# Nanobody edits against a CopY family transcriptional regulator

A lone histidine stood on a helix among the valines, threonines and arginines of the site examined here. The target was a CopY family transcriptional regulator from Mycobacteriales, and the binder was a nanobody. Nothing was measured in the lab: every structure and effect was a computed prediction.

Target sequence: MRRASGQLEESILDLLGEHTELSVAQAREHLGSDLAHTTVMTALVRLHGKGLVDRERRGRSFVYTLNAPVDEIPALRAAMRMRTELGTRAERADVLASFVAALDPEDEATLRELLAKSDAAEHHR

Starting nanobody: EVQLVESGGGLVQPGGSLTLSCAASGFTVSRYLNAWYRQAPGKKRELVAGIDSEGDTFYMDSVKGRFTISRDNAKNSVYLQMNSLRAEDTAVYYCATYMGWYDDYTGGYDDEELWGQGTLVTVSS

Co-folded model of the target and the binder:
Amino acid sequence: MRRASGQLEESILDLLGEHTELSVAQAREHLGSDLAHTTVMTALVRLHGKGLVDRERRGRSFVYTLNAPVDEIPALRAAMRMRTELGTRAERADVLASFVAALDPEDEATLRELLAKSDAAEHHR
Amino acid sequence: EVQLVESGGGLVQPGGSLTLSCAASGFTVSRYLNAWYRQAPGKKRELVAGIDSEGDTFYMDSVKGRFTISRDNAKNSVYLQMNSLRAEDTAVYYCATYMGWYDDYTGGYDDEELWGQGTLVTVSS
């Protein structure tokens, strides 16, 4: 049975929260030797492409670091899962409508504030 | 000698389609992570799509549903089918293969990336 890509990516994010930086080989060492080097490398490339990690060549290998403070990683992981669920649905608008309808008032107010802030940032840049 | 050679770029109208090809020589492309990247003028190179050695694919959010990465093992080639093209898809597209191997002389892994020269896609009315 193949490990789901989201589970491995989450494990790697946890490791990067515990360590300053990791190469593919170091991440593999912490995750268990049963994982192929290319499997761990693929997960890190996916995280980099999602903007969740940065990388820097260090000698003959890359080292990866979190692209956000460690205390923000749980929220980023939750947001990544939400985007994945939204992206796999045929009716994204219906999914969003149901999600918004189920928000408690405090979360709704927070969402409204964040959307207003995001609009201002886009127009400013 | 190992090489990746992209082809298939060109000028296309918005809403149109293109297929990019990446022919690999000197190695078996299906054993590695293969990816397409793109770089628009003045912007950082960004991941577009990838296909791993097990055939699992992943995409940046803005191209999901429009682009499809695939591999033809008999032709040792990777493809990017691009549909519903938009002006913001204008970029030089690069094929990349991620190769990591254990180097007996250094006693460690080398993270090597093989890149093609790029093929220009212009989406303009």

Numbering ran sequentially along each chain, with no antibody scheme. Each design was made from, and compared with, the best so far, called the parent. Residues belong to the binder unless marked as the target's.

In the starting model, Leu33 of CDR1, Phe58 of CDR2 and Tyr98 of CDR3 lay along the helix bearing that histidine, target His37. Further along CDR3, acidic residues met an arginine-rich stretch of strands and loop, from target Arg55 to Phe62.

## Design 1: Tyr98→Glu and Asp111→Trp

The predicted effect of Tyr98→Glu with Asp111→Trp on binding was strongly unfavorable. Tyr98 had rested on target Met41 and Val45, while Asp111 had hydrogen-bonded to target His37 and the backbone of Phe62. The variant could not be placed reliably. A charge against nonpolar side chains, or a bulky indole in a polar network, could each have been responsible. The parent was kept.

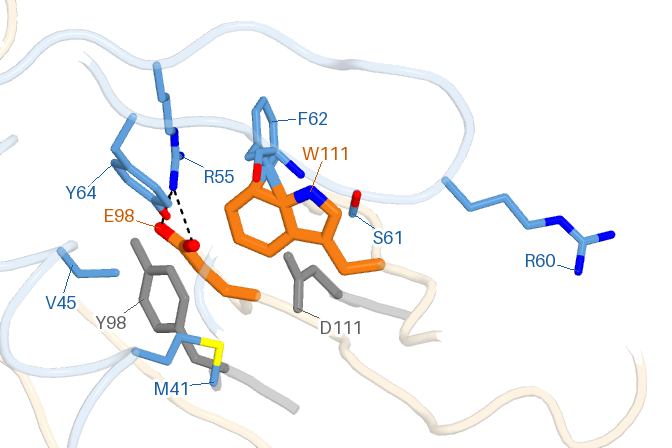
Tyr98→Glu and Asp111→Trp are shown near target Met41, Val45, Arg60 and Phe62, with old side chains gray, new ones orange and target residues blue. Only one of the repeated predictions is pictured each time, with dashes for its possible hydrogen bonds; the discussion ignores those that don't recur across predictions.

## Design 2: Tyr109→Ile and Asp110→Arg

Our calculations indicated that Tyr109→Ile with Asp110→Arg disfavored complex formation. Tyr109 had leaned on target His37, and Asp110 had formed a salt bridge with target Arg60. No dependable pose emerged. Repulsion between two arginines was a plausible cause, but it could not be separated from the loss of the ring at 109. Neither edit was retained.

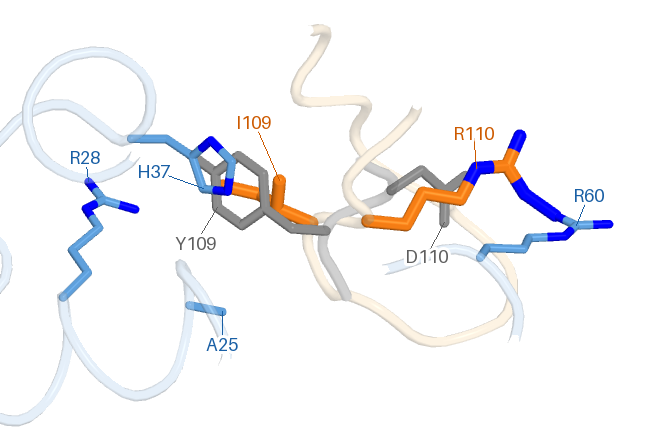
Tyr109→Ile and Asp110→Arg are shown with target Ala25, Arg28, His37 and Arg60.

## Design 3: Tyr98→Phe

For the Tyr98→Phe variant, predicted binding improved. The ring stayed against target Val45 but gave up target Met41, which Asp111 now touched. Since the edit removed only a hydroxyl, this patch of helix seemed to prefer a wholly nonpolar partner, perhaps because a hydroxyl is costly to take out of water. This design became the parent.

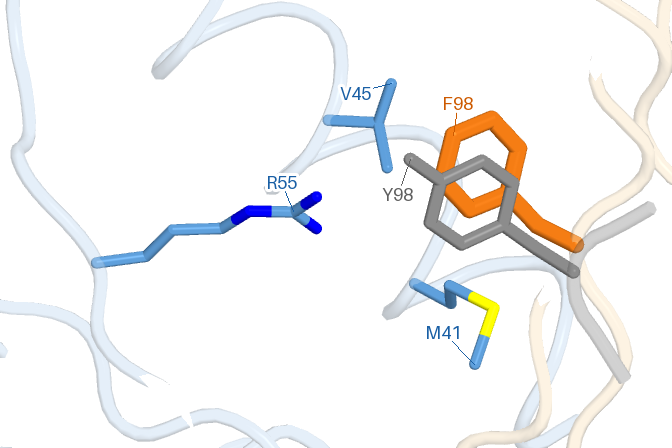
Tyr98→Phe is shown with target Met41, Val45 and Arg55.

## Design 4: Leu33→His and Tyr109→Thr

Leu33→His with Tyr109→Thr had a very unfavorable computed effect on binding. Leu33 had covered target Thr42 and Val45, and Tyr109 had reached target His37. The new arrangement was uncertain. Histidine may have been too polar for the valine surface, or threonine too short to replace tyrosine. The parent stood.

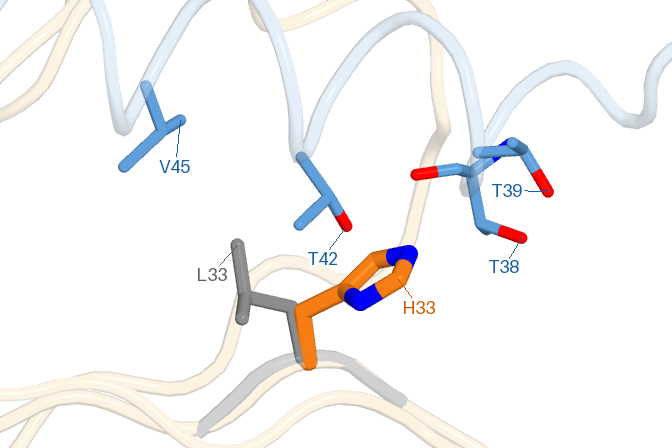
Leu33→His is overlaid on the parent's pose beside target Thr38, Thr39, Thr42 and Val45.

## Design 5: Glu113→Gly

The calculations indicated that Glu113→Gly, in CDR3, disfavored association with the target. The glutamate had paired with target Arg55 and lain against target Phe62. Glycine has no side chain for either job and also loosens the backbone, which may explain why the model found no convincing placement. Glu113 was kept.

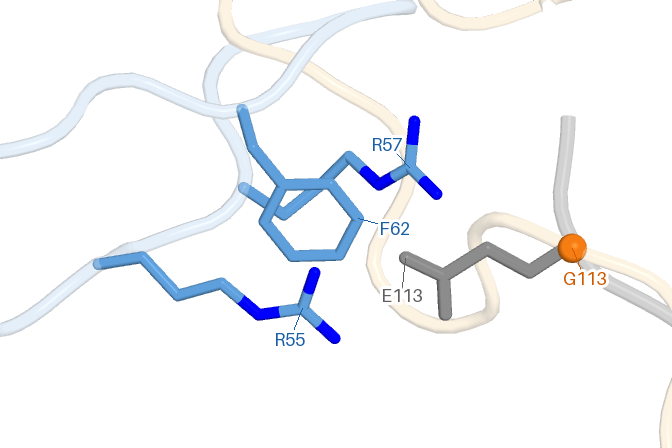
Glu113→Gly is overlaid on the parent's pose beside target Arg55, Arg57 and Phe62.

## Design 6: Leu33→Pro and Asp111→Gly

For the variant with Leu33→Pro and Asp111→Gly, modelled binding deteriorated sharply. The edits removed the leucine facing target Thr42 and Val45 and the carboxylate bonded to target His37 and Phe62, and no trustworthy pose remained. Proline might also have distorted CDR1, though the damage could not be apportioned. Both edits were dropped.

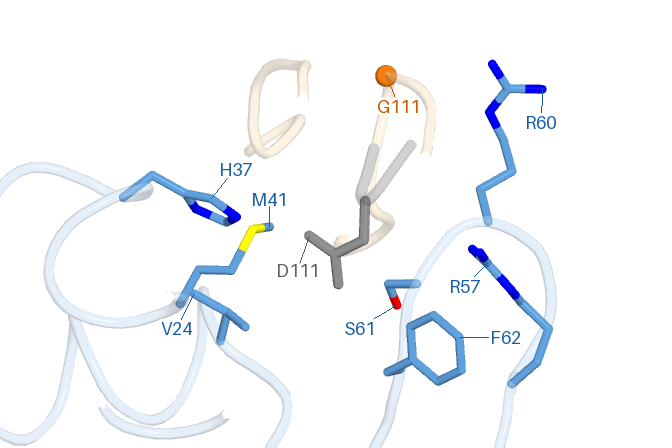
Asp111→Gly is laid onto the parent's pose among target His37, Arg57, Arg60, Ser61 and Phe62.

## Design 7: Phe98→Glu and Thr106→Tyr

The expected effect of Phe98→Glu with Thr106→Tyr on binding was highly unfavorable. Phe98 had touched target Val45, whereas Thr106 in CDR3 had no lasting contact. The variant's contacts could not be established. As in design 1, suspicion fell on a carboxylate facing a nonpolar patch, although Glu98 was not tested alone. The parent was unchanged.

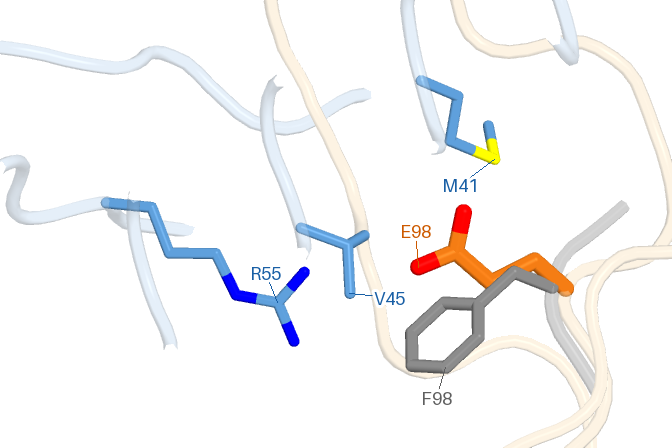
Phe98→Glu is overlaid on the parent's pose near target Met41, Val45 and Arg55.

## Design 8: Asp103→Gln

Our calculations indicated that Asp103→Gln strongly disfavored complex formation. This CDR3 aspartate had made no persistent contact with the target, and the variant had no reliable pose, so contacts did not explain the result. Asp103 may have helped to shape the loop, and it was retained.

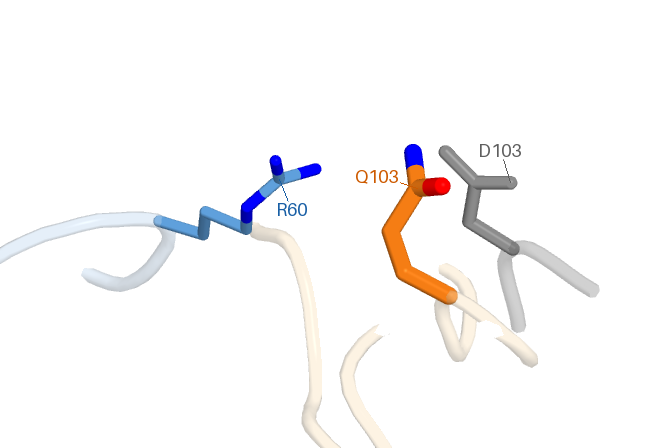
Asp103→Gln is shown with target Arg60.

## Design 9: Leu33→Gly and Phe58→Gln

With Leu33→Gly and Phe58→Gln, binding was predicted to deteriorate greatly. Leu33 had sat on target Thr42 and Val45, and Phe58 against target Arg46. The variant's position was unresolved. Both edits stripped nonpolar surface from the side facing the helix, a likely shared reason for the loss. Neither was carried forward.

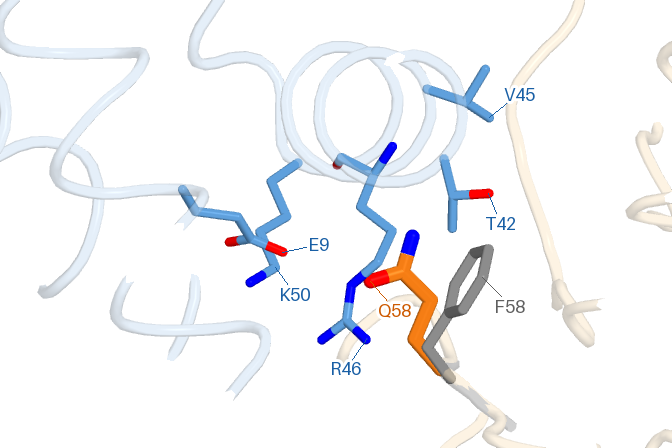
Phe58→Gln is laid onto the parent's pose near target Thr42, Val45, Arg46 and Lys50.

## Design 10: Asp111→Arg

Asp111→Arg had a severely unfavorable predicted effect on binding. The aspartate's side chain had hydrogen-bonded to target His37 and the Phe62 backbone, while its own backbone bonded to target Arg57 and Arg60. It had also touched target Met41 and Ser61. No credible pose was found with arginine, which probably could neither fit that space nor accept those side-chain hydrogen bonds. Asp111 stayed.

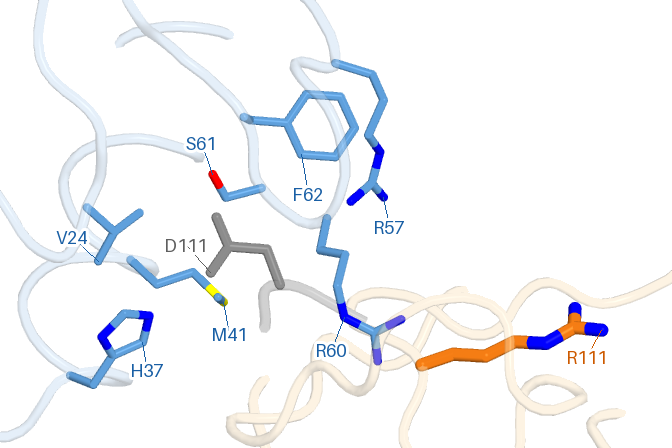
Asp111→Arg is overlaid on the parent's pose among target His37, Met41, Arg57, Arg60 and Phe62.

## Design 11: Phe98→Ser and Tyr109→Trp

By our calculations, Phe98→Ser with Tyr109→Trp heavily disfavored the complex. The original rings had met target Val45 and His37, respectively, and their replacements could not be located with confidence. Serine may have left the valine uncovered, or tryptophan may have crowded the histidine. The parent was kept.

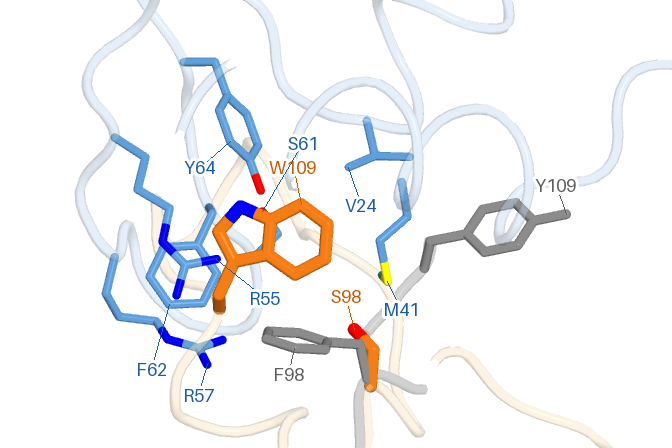
Phe98→Ser and Tyr109→Trp are laid onto the parent's pose near target Val24, Met41, Arg55 and Phe62.

## Design 12: Asp52→Glu and Asp110→Ile

For the variant with Asp52→Glu and Asp110→Ile, computed binding improved. Asp52 in CDR2 had only grazed target Thr42. The longer glutamate settled against it, and Phe58 gained contact with the same threonine. Ile110 gave up the salt bridge to target Arg60 but still lay against that residue, plausibly along its nonpolar stem. Neither edit could be credited alone, but that salt bridge was evidently dispensable. Both edits entered the new parent.

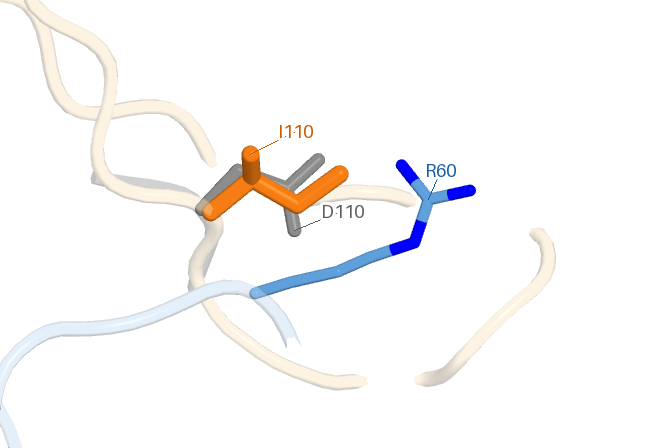
Asp110→Ile is shown with target Arg60.

## Design 13: Glu52→Met

The predicted effect of Glu52→Met on binding was essentially null. Methionine touched target Thr42 just as glutamate had, which suggested that a flexible side chain of this length could serve with or without a charge. The parent kept Glu52.

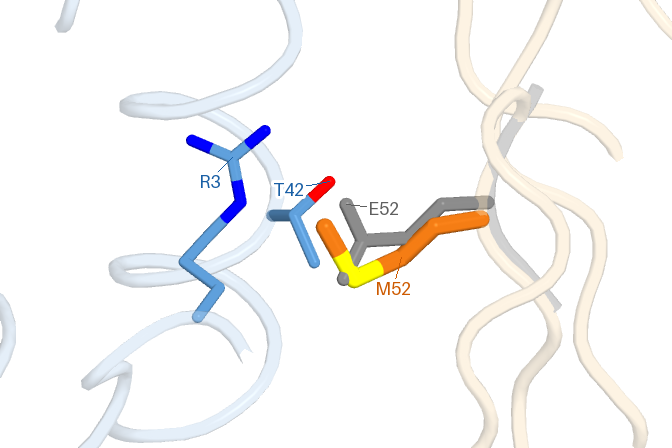
Glu52→Met is shown with target Arg3 and Thr42.

## Design 14: Met99→Val and Tyr109→Glu

Our calculations indicated that Met99→Val with Tyr109→Glu was roughly neutral toward complex formation. Met99 in CDR3 had brushed target Met41, and valine made no stable contact. Tyr109 had by now been touching both target Ala25 and His37. Glutamate kept these, reached target Ser61, and hydrogen-bonded to target Ser23 and the backbones of Val24 and Ala25.

Elsewhere, Phe98 picked up target Met41, and Tyr102 met target Ala25 and His37. The extra contacts brought no net gain, perhaps because burying a charge or losing Met99 offset them. The parent stood.

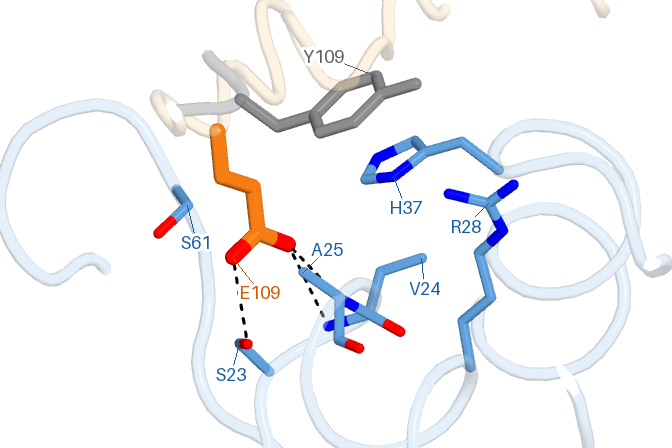
Tyr109→Glu is shown with target Ser23, Val24, Ala25, His37 and Ser61.

## Design 15: Tyr109→Leu

For the Tyr109→Leu variant, predicted binding deteriorated. Leucine touched target Ala25 and His37 as tyrosine had, and Phe98 gained target Met41, so the contacts offered no clear explanation. A purely aliphatic side chain may have been a poorer neighbor for the histidine. The edit was dropped.

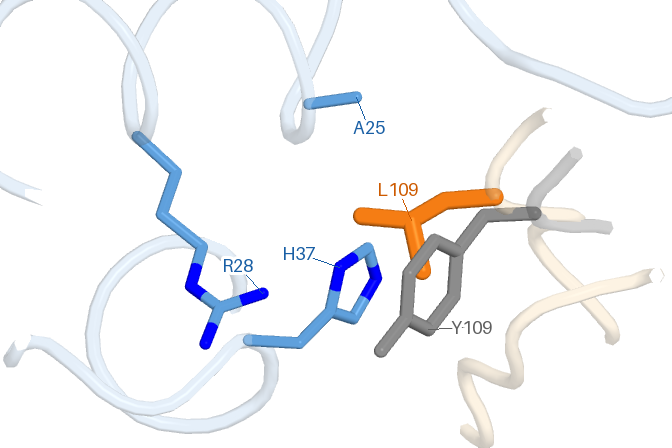
Tyr109→Leu is shown with target Ala25, Arg28 and His37.

## Design 16: Phe98→Leu and Tyr109→Gln

Phe98→Leu with Tyr109→Gln had a favorable computed effect on binding. Leu98 preserved the nonpolar contact with target Val45. Where tyrosine had simply rested on target Ala25 and His37, Gln109 nestled among target Ser23, Val24, Ala25 and Ser61, hydrogen-bonding to the Ala25 backbone and to His37. Leu33 also gained target Met41, Tyr102 reached target Ala25, and Glu112 formed a salt bridge with target Arg60.

A neutral amide may have satisfied this polar niche without the cost of burying a glutamate, although Leu98 could also have contributed. This design became the parent.

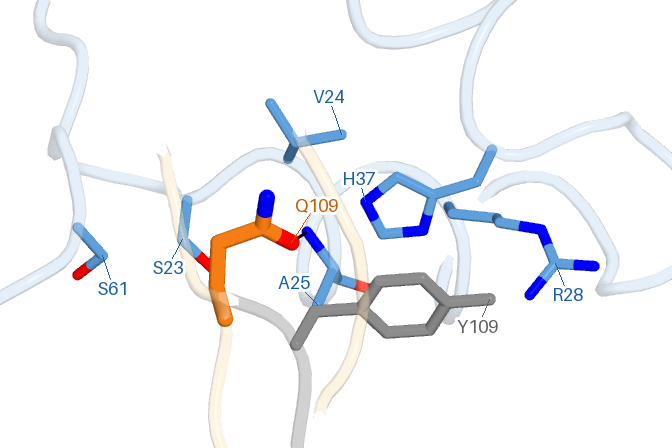
Tyr109→Gln is shown with target Ser23, Val24, Ala25, His37 and Ser61.

## Design 17: Glu52→Tyr and Gln109→Tyr

The calculations indicated that Glu52→Tyr with Gln109→Tyr strongly disfavored complex formation. Tyr52 still met target Thr42. Tyr109 lay against target His37 and hydrogen-bonded to target Arg28, but the glutamine's network was gone, and Tyr102 lost target Ala25. This was consistent with a preference for glutamine at 109, though the bulkier residue at 52 may have shared the blame. Neither edit was kept.

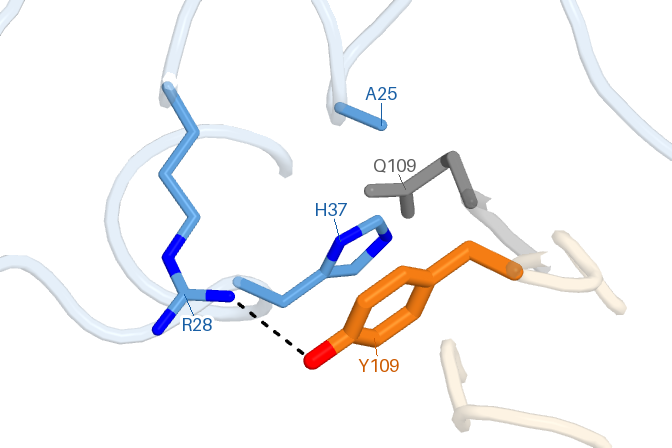
Gln109→Tyr is shown with target Ala25, Arg28 and His37, with the parent laid onto the new pose.

## The final design

Design 16 was the best overall, with predicted binding far better than that of the start. Its net edits were Asp52→Glu, Tyr98→Leu (by way of phenylalanine), Tyr109→Gln and Asp110→Ile. Its interface was modelled with confidence and extended to the framework, where Leu47 and Met60 met target Gly49, and Glu88 met target Thr88.

Final nanobody: EVQLVESGGGLVQPGGSLTLSCAASGFTVSRYLNAWYRQAPGKKRELVAGIESEGDTFYMDSVKGRFTISRDNAKNSVYLQMNSLRAEDTAVYYCATLMGWYDDYTGGQIDEELWGQGTLVTVSS

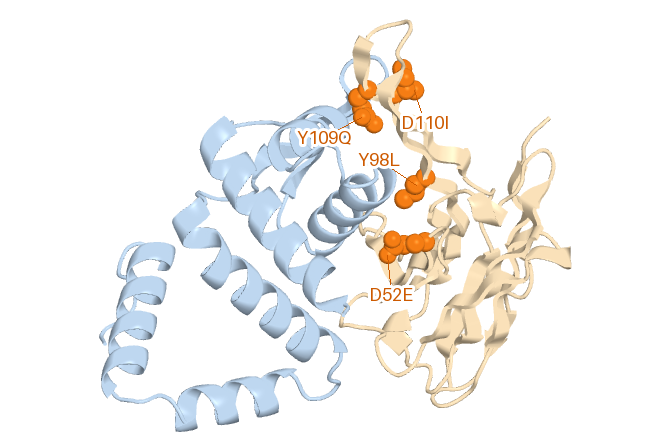
The final complex is shown with the target pale blue, the binder pale orange and the side chains that differ from the start as orange spheres.

## What this target wanted from a binder

Along the target helix bearing Met41, Thr42, Val45 and Arg46, the predictions favored nonpolar cover: leucine at binder position 33, phenylalanine at 58, and leucine or phenylalanine at 98. At 52, glutamate and methionine served about equally against target Thr42.

Around target His37, they favored compact hydrogen-bonding side chains, with glutamine at 109 and aspartate at 111 linking the histidine to nearby target backbone. Among the target's arginines, the favored design paired Glu113 with target Arg55 and Glu112 with target Arg60, while position 110 could be nonpolar.

Single edits argued against arginine at 111, glycine at 113, leucine at 109 and glutamine at 103, even though Asp103 had no steady target contact. Paired edits argued, less directly, against glutamate or serine at 98, arginine at 110, and replacing Leu33 or Phe58 with polar or backbone-altering residues. Overall, the predictions favored matching each side chain to its local chemistry over simply adding contacts.